User: The target is a gamma carbonic anhydrase family protein from Thermoproteaceae, and the binder is an antibody Fv.

Target sequence: MPIVRVGDKVPRIGRNVFIASTAYVIGDVVIGDNVSIWPHAVIRGDEDSIVIGDNSNIQDGAVIHTDVGFPARIGRGVTIGHRAIVHGATVEDEVIIGMGAIVLNGAVIGSGSIVGAGAVVTQGTKIPPNSIVVGVPAKVVRQATDADREYIRNNYQAYLRLARMYMDNGVNL

Starting design: VH: QVQLVQSGAEVKKPGASVKVSCKASGYTFTEYVIHWVRQAPGQGLEWMGYIYPGTGIIKYNEKFKGKATMTSDTSASTAYMELSSLRSDDTAVYYCARGIGKRGHLKYWGQGTTVTVSS VL: DIVMTQSPSTLSASVGDRVTITCKASQSILPLLAWYQQKPGKAPKLLISDADKLQSGVPSRFSGSGSGTEFTLTISSLQPDDFATYFCQQRLSTSRTFGQGTKLEIK

In silico complex, binder last:
């Protein structure tokens, strides 16, 4: 049910992946190992392809979609916060996309960055590695510190444990 | 049946231009990207870029920017690639191709168009 | 650009042999790799998409495997029709880079 074919494209799912029963993974999607996908998330690869790297979490109500020419590429250890939208964009390794944030076609979020809750990263914007980014339109307001980097790691590691708990206890959301 | 039929072989002098056509049939032309791939004599395959007829978006391999111009005519279900300021090293077979689904790997290929540039 | 490197460049083999061709990517491309067969004077033919998905009409003696940076194409029992040049290609990046090719010749 949550994994949906479109034509000849069936999502490819890695090992130890948690997918809530109310989430949808549709079409040309490749999901790495230890990824968690939470209730009502929609990952739809029917215009261009979507890749989600190992250890990433796609939180409740988040949407990942694309346009032709604008694939979505999500790196390793990425957190896509509640109700965030990543549309045709690249999110490099160990990034947090804050809840309700929007990342538009052709944008690149450099590794180790945090996009603040509710921020809008406009089309084609290139955010350097290790950036803290807020606002509408989103702007870099400072560099990430060691504490910010640890916060990023702690966040996705917490979701690894949480997903394991759900799977170990037979919870099928 | 998906089919891509290309225009015939061309012999050109250095400095001229050439426009290769790729007529598509058997599917909705505006729904799929058309790629262009070249193969110089005795050489491998080299991706040149693509055009999406549905929106007109074009992506070029940086090596061919300024050399190649990709266009399409949706009413004729035909993609075009024009090569300008031809040199002897532009001698190659030029293929058009369409992927599996909108963005998949290249399943459907034209027969190729040989462009020969000689004085 | 993502560089795709094939080995060997040329492979000599006899009918009935098991052959393996490798393709290495300069960075992880996950399973987003295709294998093509090309005979002289003909357009390439897609054999395998996304590392291991055999295309319809392609004989089952062809198989693909790999993920990340290293991929293989295997022909389990070589047939006369299989003598050709083989190319890999990645689709992770927009540039869709091909490997340089492997020519499979009759011994």
């Amino acid at each position: 049910m949550p994994i949906v074919r479109v034509g000849d494209k069936v999502p490819r799912i890695g090992r130890n992946v948690f997918i809530a029963s109310t989430a949808y993974v549709i079409g040309d999607v490749v999901i790495g190992d230890n990824v968690s996908i939470w209730p009502h998330a929609v990952i739809r690869g029917d215009e261009d392809s979507i890749v989600i790297g190992d250890n990433s979490n796609i939180q409740d109500g988040a949407v990942i979609h694309t346009d032709v020419g604008f694939p979505a590429r999500i790196g390793r250890g990425v957190t896509i916060g509640h109700r965030a939208i990543v549309h045709g964009a690249t999110v490099e390794d160990e990034v947090i996309i804050g809840m309700g944030a929007i990342v538009l076609n052709g944008a690149v979020i450099g590794s180790g960055s945090i996009v603040g809750a509710g921020a809008v990263v406009t089309q084609g914007t290139k955010i350097p590695p290790n950036s803290i980014v807020v606002g509408v339109p989103a702007k870099v307001v400072r560099q990430a510190t060691d504490a910010d980097r640890e916060y990023i790691r702690n966040n996705y590691q917490a979701y690894l444990r949480l997903a394991r708990m759900y799977m170990d206890n037979g919870v099928n959301l | 049946q998906v089919q891509l039929v290309q225009s015939g072989a061309e012999v050109k002098k250095p400095g001229a231009s050439v426009k290769v056509s790729c007529k598509a049939s058997g599917y909705t032309f505006t729904e799929y990207v058309i790629h262009w791939v070249r193969q110089a004599p005795g050489q491998g395959l080299e991706w040149m870029g693509y055009i999406y007829p549905g929106t007109g978006i074009i992506k070029y391999n940086e090596k061919f920017k300024g050399k190649a111009t990709m266009t399409s005519d949706t009413s004729a279900s035909t993609a075009y690639m024009e090569l300008s300021s031809l040199r002897s090293d532009d001698t190659a077979v030029y293929y058009c191709a369409r992927g599996i689904g909108k963005r998949g790997h290249l399943k459907y290929w034209g027969q190729g168009t040989t462009v020969t540039v000689s004085s | 650009d993502i560089v795709m490197t094939q080995s060997p460049s040329t492979l000599s083999a006899s009918v009935g042999d098991r052959v393996t061709i490798t393709c290495k990517a300069s960075q992880s491309i996950l399973p987003l790799l295709a294998w093509y067969q090309q005979k002289p004077g003909k357009a390439p033919k897609l054999l395998i998409s996304d590392a291991d998905k055999l295309q319809s009409g392609v004989p089952s003696r062809f198989s693909g495997s790999g993920s990340g940076t290293e991929f293989t194409l295997t022909i389990s029992s070589l047939q006369p029709d299989d003598f050709a040049t083989y190319f890999c290609q990645q689709r992770l990046s927009t540039s869709r880079t091909f490997g340089q090719g492997t020519k499979l010749e009759i011994k």

How does this design sit on the target?

Model: All structures and binding outcomes here are computed, not measured. Numbering is sequential along each chain, and binder residues are marked heavy or light.

The heavy chain meets target loops. In CDR-H2, heavy Tyr52 and Ile57 rest against target Val68 and Phe70, respectively. In CDR-H3, heavy Lys102 and Arg103 form salt bridges with target Glu47 and Asp48.

Light Leu30, Pro31 and Leu92 lie against the target's strand residues Val51, Val30 and Arg73, respectively. Light Asp50, Asp52 and Arg91 pair with the target's charged loop residues Lys9, Arg12 and Asp28.

User: What does heavy K59V do?

Model: Predicted affinity decreases relative to the start. Heavy Lys59 in CDR-H2 only grazes target Gly69, and the valine candidate has no reliable pose. So faint a contact does not explain the loss.

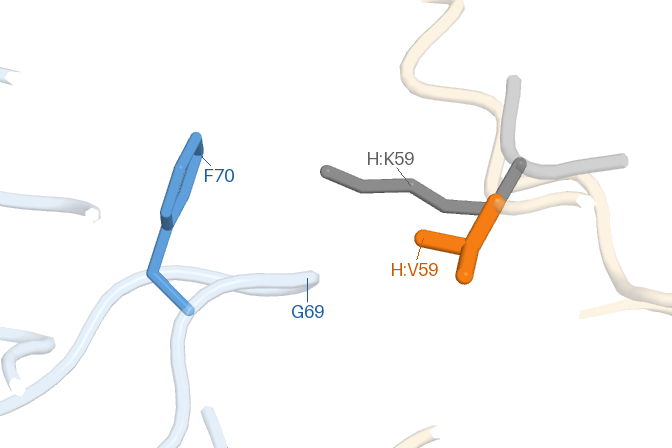
Heavy K59V with target Gly69 and Phe70, showing the old side chain in gray, the new in orange and target residues in blue. The close-ups each come from a single predicted structure, whose polar contacts are dashed; the discussion ignores those that don't recur across predictions.

User: What about light L92F?

Model: It is predicted to impair binding. Light Leu92 in CDR-L3 lies against target Arg73 and makes a backbone hydrogen bond to it. The bulkier ring may fit poorly in these surroundings, though its placement is uncertain.

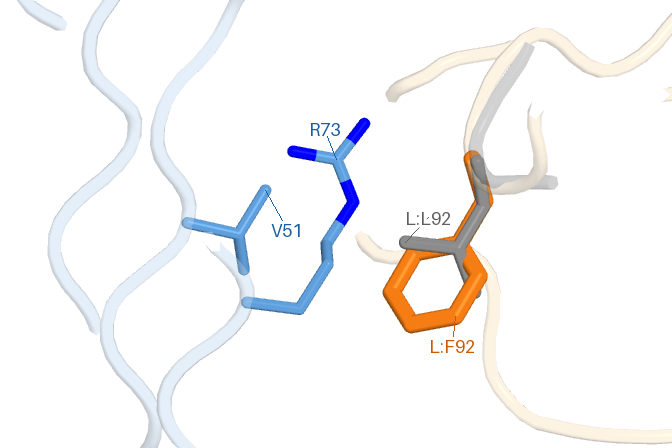
Light L92F, laid onto the earlier design's pose, with target Val51 and Arg73.

User: And heavy Y50K/light R91L?

Model: Predicted affinity decreases. Heavy Tyr50 in CDR-H2 only brushes target Gly69, while light Arg91 in CDR-L3 bridges to target Asp28, despite the like charge of target Lys9 nearby. The new contacts are unresolved. Leucine cannot keep that bridge, but either substitution could be responsible.

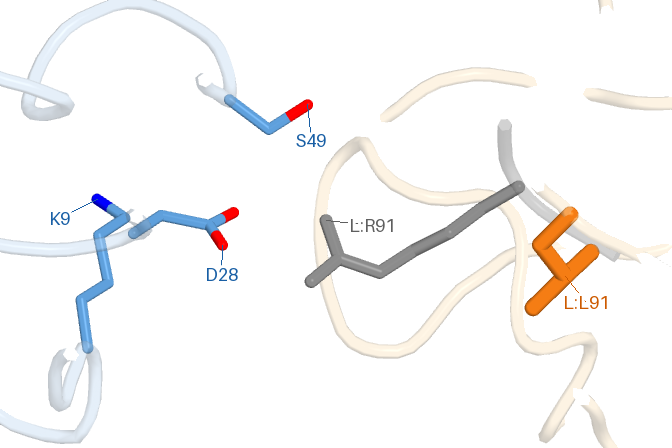
Light R91L with target Lys9, Asp28 and Ser49.

User: How does light D50S/D52K fare?

Model: This pair is predicted to impair binding. In CDR-L2, light Asp50 and Asp52 form salt bridges with target Lys9 and Arg12. No dependable pose emerges, but removing both acids and adding a lysine probably mismatches this positive patch.

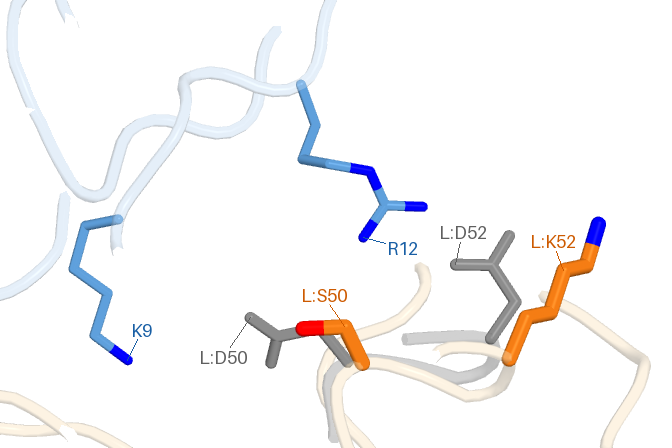
Light D50S/D52K with target Lys9 and Arg12.

User: What happens with heavy G104Y/light L92E?

Model: Predicted affinity decreases, so the start remains the running best. Heavy Gly104 in CDR-H3 just reaches target Lys9, and light Leu92 leans on target Arg73. Tyrosine might crowd the loop, or glutamate might sacrifice nonpolar contact. The candidate cannot be placed reliably, and the two effects cannot be separated.

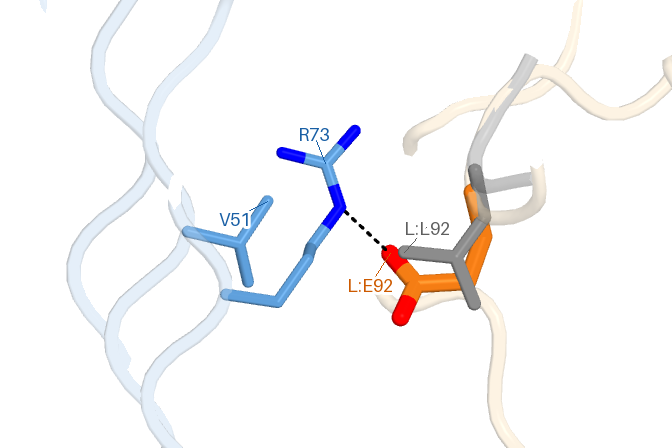
Light L92E with target Val51 and Arg73.

User: What about light K53T?

Model: Predicted affinity increases, and this candidate becomes the running best. Light Lys53 in CDR-L2 lies against target Arg12, putting two positive charges close together. The short, neutral threonine hardly reaches that arginine. Relief of repulsion probably outweighs the lost contact.

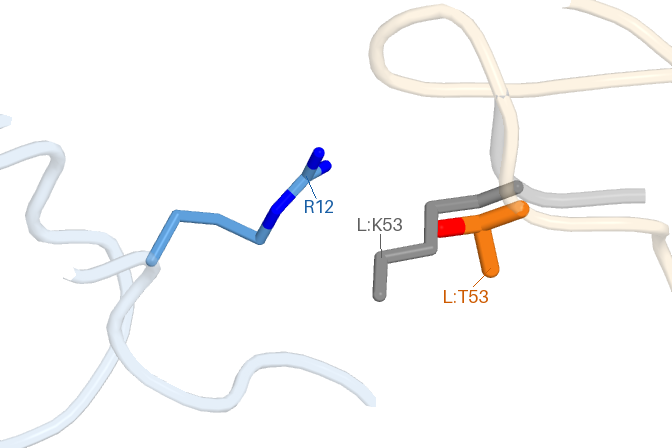
Light K53T with target Arg12.

User: With that carried forward, what does heavy Y52S do?

Model: Predicted affinity decreases sharply. The ring of heavy Tyr52 covers target Val68. The serine candidate has no trustworthy pose, but such a small polar side chain would probably leave the valine uncovered.

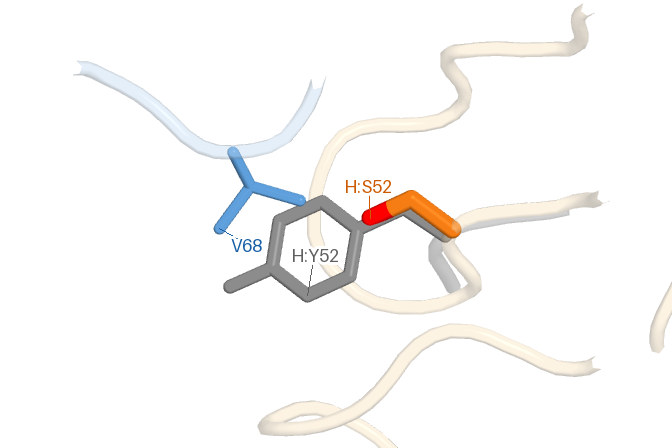
Heavy Y52S with target Val68.

User: And heavy I57Y?

Model: It is predicted to impair binding. Heavy Ile57 makes a nonpolar contact with target Phe70. Tyrosine could in principle stack on that ring, but no clear arrangement emerges. Its larger, flatter shape or its hydroxyl may suit the spot less well.

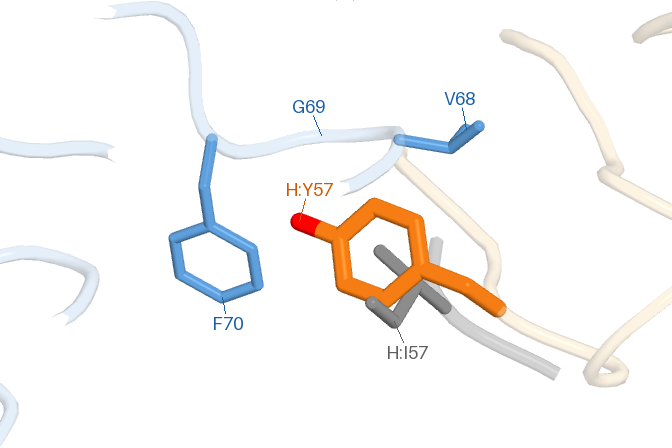
Heavy I57Y with target Val68, Gly69 and Phe70.

User: How does light D52G/L92F fare?

Model: There is a large decrease in predicted affinity. Glycine removes the acid that pairs light Asp52 with target Arg12, while phenylalanine replaces the leucine against target Arg73. The new geometry is uncertain. Light L92F is already unfavorable alone in the starting design, so the lost bridge may be only part of the cause.

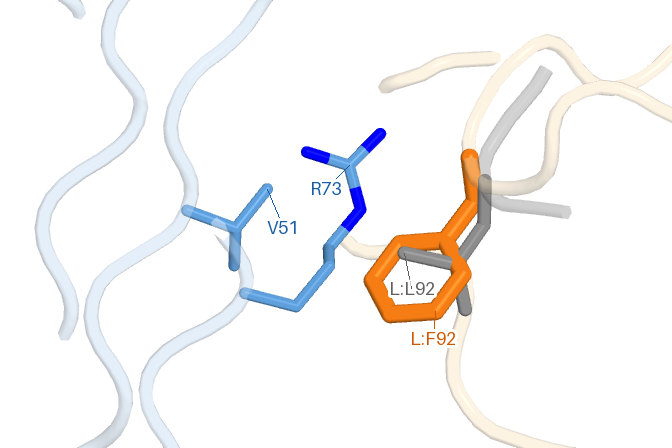
Light L92F, with the candidate laid onto the earlier design's pose, beside target Val51 and Arg73.

User: What does heavy Y52H do?

Model: It is predicted to impair binding severely. Histidine keeps a ring where heavy Tyr52 meets target Val68, but a smaller, more polar one, and its contacts are unresolved. Together with the serine result, this suggests that the valine needs a broad nonpolar face against it.

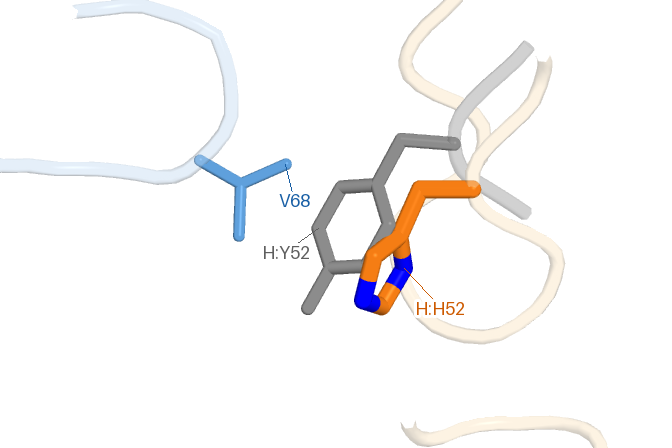
Heavy Y52H with target Val68.

User: What about heavy I57N?

Model: Predicted affinity decreases steeply. Asparagine is close to isoleucine in size, but its amide is a poor partner for target Phe70. With no reliable pose for either replacement, I can only infer that heavy position 57 prefers a compact hydrophobic side chain.

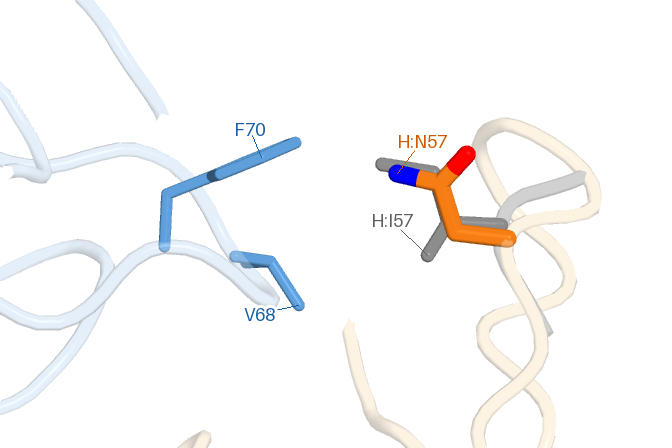
Heavy I57N with target Val68 and Phe70.

User: And heavy Y50R?

Model: This substitution is predicted to impair binding greatly. Heavy Tyr50 has only a glancing contact with target Gly69, and the arginine cannot be placed with any certainty, so the contacts leave the loss unexplained. A long, charged side chain may disturb neighboring binder residues.

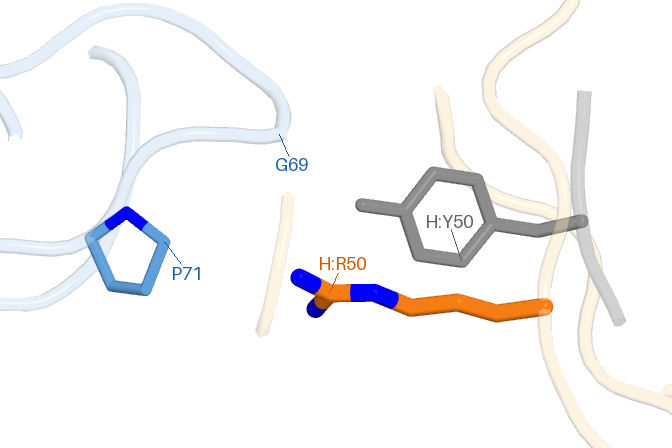
Heavy Y50R with target Gly69 and Pro71.

User: What happens with light D50Y?

Model: Predicted affinity decreases by a wide margin. Light Asp50 has a salt bridge with target Lys9 and a backbone hydrogen bond to target Arg12, although it also sits near the negative target Asp28. Tyrosine removes the charge, adds bulk and yields no settled pose. The acid's attraction seems worth the nearby repulsion.

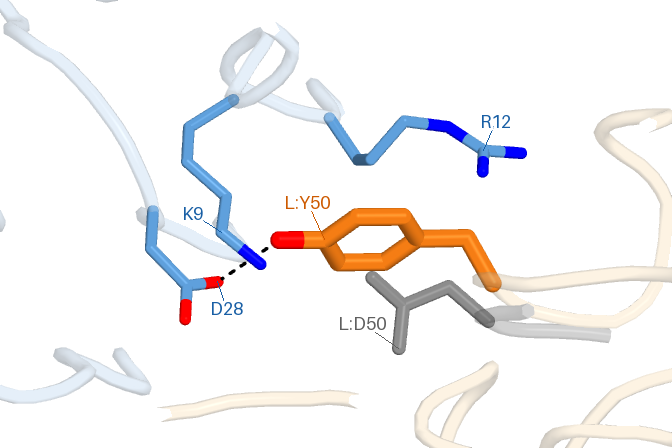
Light D50Y with target Lys9, Arg12 and Asp28.

User: How does heavy R103N fare?

Model: Predicted affinity increases greatly, and the substitution joins light K53T in the running best. Heavy Arg103 lies against target Asp48 and forms a salt bridge with it, whereas asparagine makes a hydrogen bond to the same residue.

Contacts also appear elsewhere: heavy Lys102 with target Val68, light Leu30 with target Val30, and light Pro31 with target Arg12. The shorter side chain may let both chains settle more closely, which would more than repay the lost bridge.

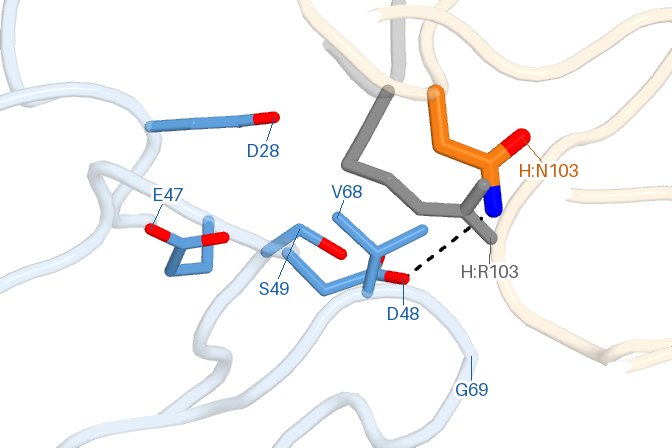
Heavy R103N with target Asp28, Glu47, Asp48, Ser49, Val68 and Gly69.

User: What about light L30Y/L92F?

Model: The pair is predicted to improve binding, and both enter the running best. In CDR-L1, light Tyr30 keeps the leucine's contacts with target Val30 and Val51 and extends to target Gly53. Light Phe92 retains the contact and backbone hydrogen bond with target Arg73 and adds target Val51.

The two rings plausibly cover this nonpolar strand surface more fully. Since light L92F alone decreases predicted affinity in the starting design, its effect may depend on its surroundings, or light Tyr30 may outweigh its cost. Neither can be credited separately.

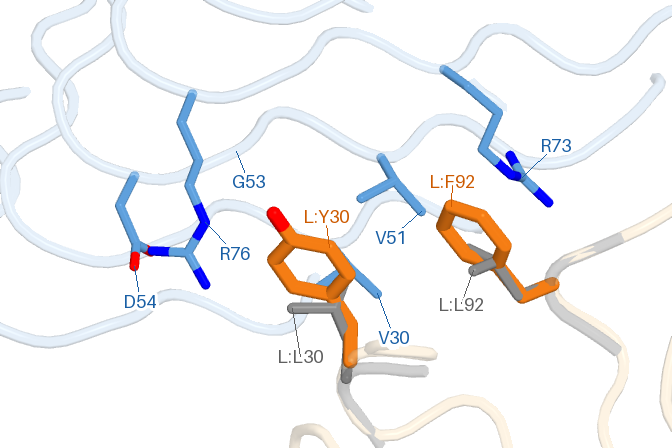
Light L30Y/L92F with target Val30, Val51, Gly53, Asp54, Arg73 and Arg76.

User: What does heavy Y50N do?

Model: Predicted affinity is essentially unchanged, so the running best keeps its tyrosine. Heavy Tyr50 only skims target Gly69, and asparagine makes no consistent target contact. The ring appears dispensable here, which suggests that the earlier loss with arginine reflects its charge or length.

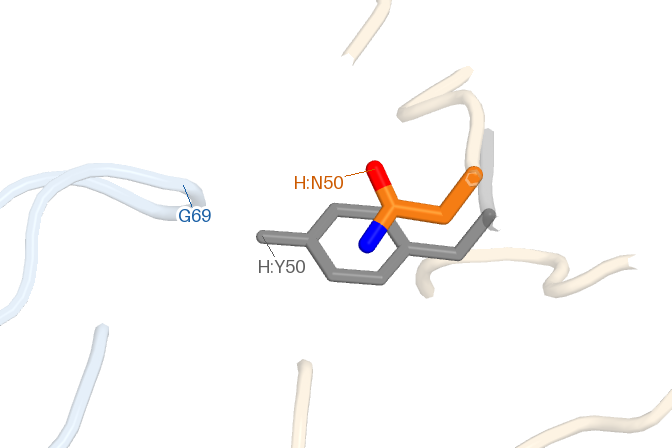
Heavy Y50N with target Gly69.

User: Which design comes out best overall?

Model: It is the candidate carrying heavy R103N and light L30Y/K53T/L92F. Its predicted affinity is far above that of the start, and its interface is modelled with confidence.

Its sequence is: VH: QVQLVQSGAEVKKPGASVKVSCKASGYTFTEYVIHWVRQAPGQGLEWMGYIYPGTGIIKYNEKFKGKATMTSDTSASTAYMELSSLRSDDTAVYYCARGIGKNGHLKYWGQGTTVTVSS VL: DIVMTQSPSTLSASVGDRVTITCKASQSIYPLLAWYQQKPGKAPKLLISDADTLQSGVPSRFSGSGSGTEFTLTISSLQPDDFATYFCQQRFSTSRTFGQGTKLEIK

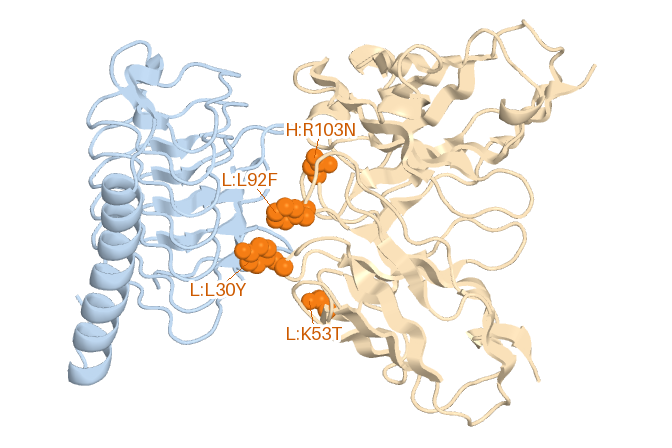
The whole final complex, with the target pale blue, the binder pale orange and side chains that differ from the start as orange spheres.

User: What does this target want from a binder?

Model: The predictions favor nonpolar cover in two places. On the loop bearing target Val68 and Phe70, they prefer a broad ring at heavy 52 and a compact hydrophobic residue at heavy 57. Over target Val30, Val51 and Arg73, they favor light Tyr30 and Phe92 together, alongside light Pro31.

Around target Lys9 and Arg12, they favor acids at light 50 and 52 and a small neutral residue at light 53. At target Asp48, a short hydrogen-bonding side chain at heavy 103 does far better than arginine. Heavy Lys59, which hydrogen-bonds to the backbone of target Gly69 in the final model, is preferred to valine.

The final model also pairs light Arg91 with target Asp28 and heavy Lys102 with target Glu47, and sets heavy Ile100 against target Asp8 and Lys9, though no candidate isolates their contributions.

The predictions argue against smaller polar residues at heavy 52, tyrosine or asparagine at heavy 57, arginine at heavy 50, and removing the CDR-L2 acids or placing positive charge beside target Arg12.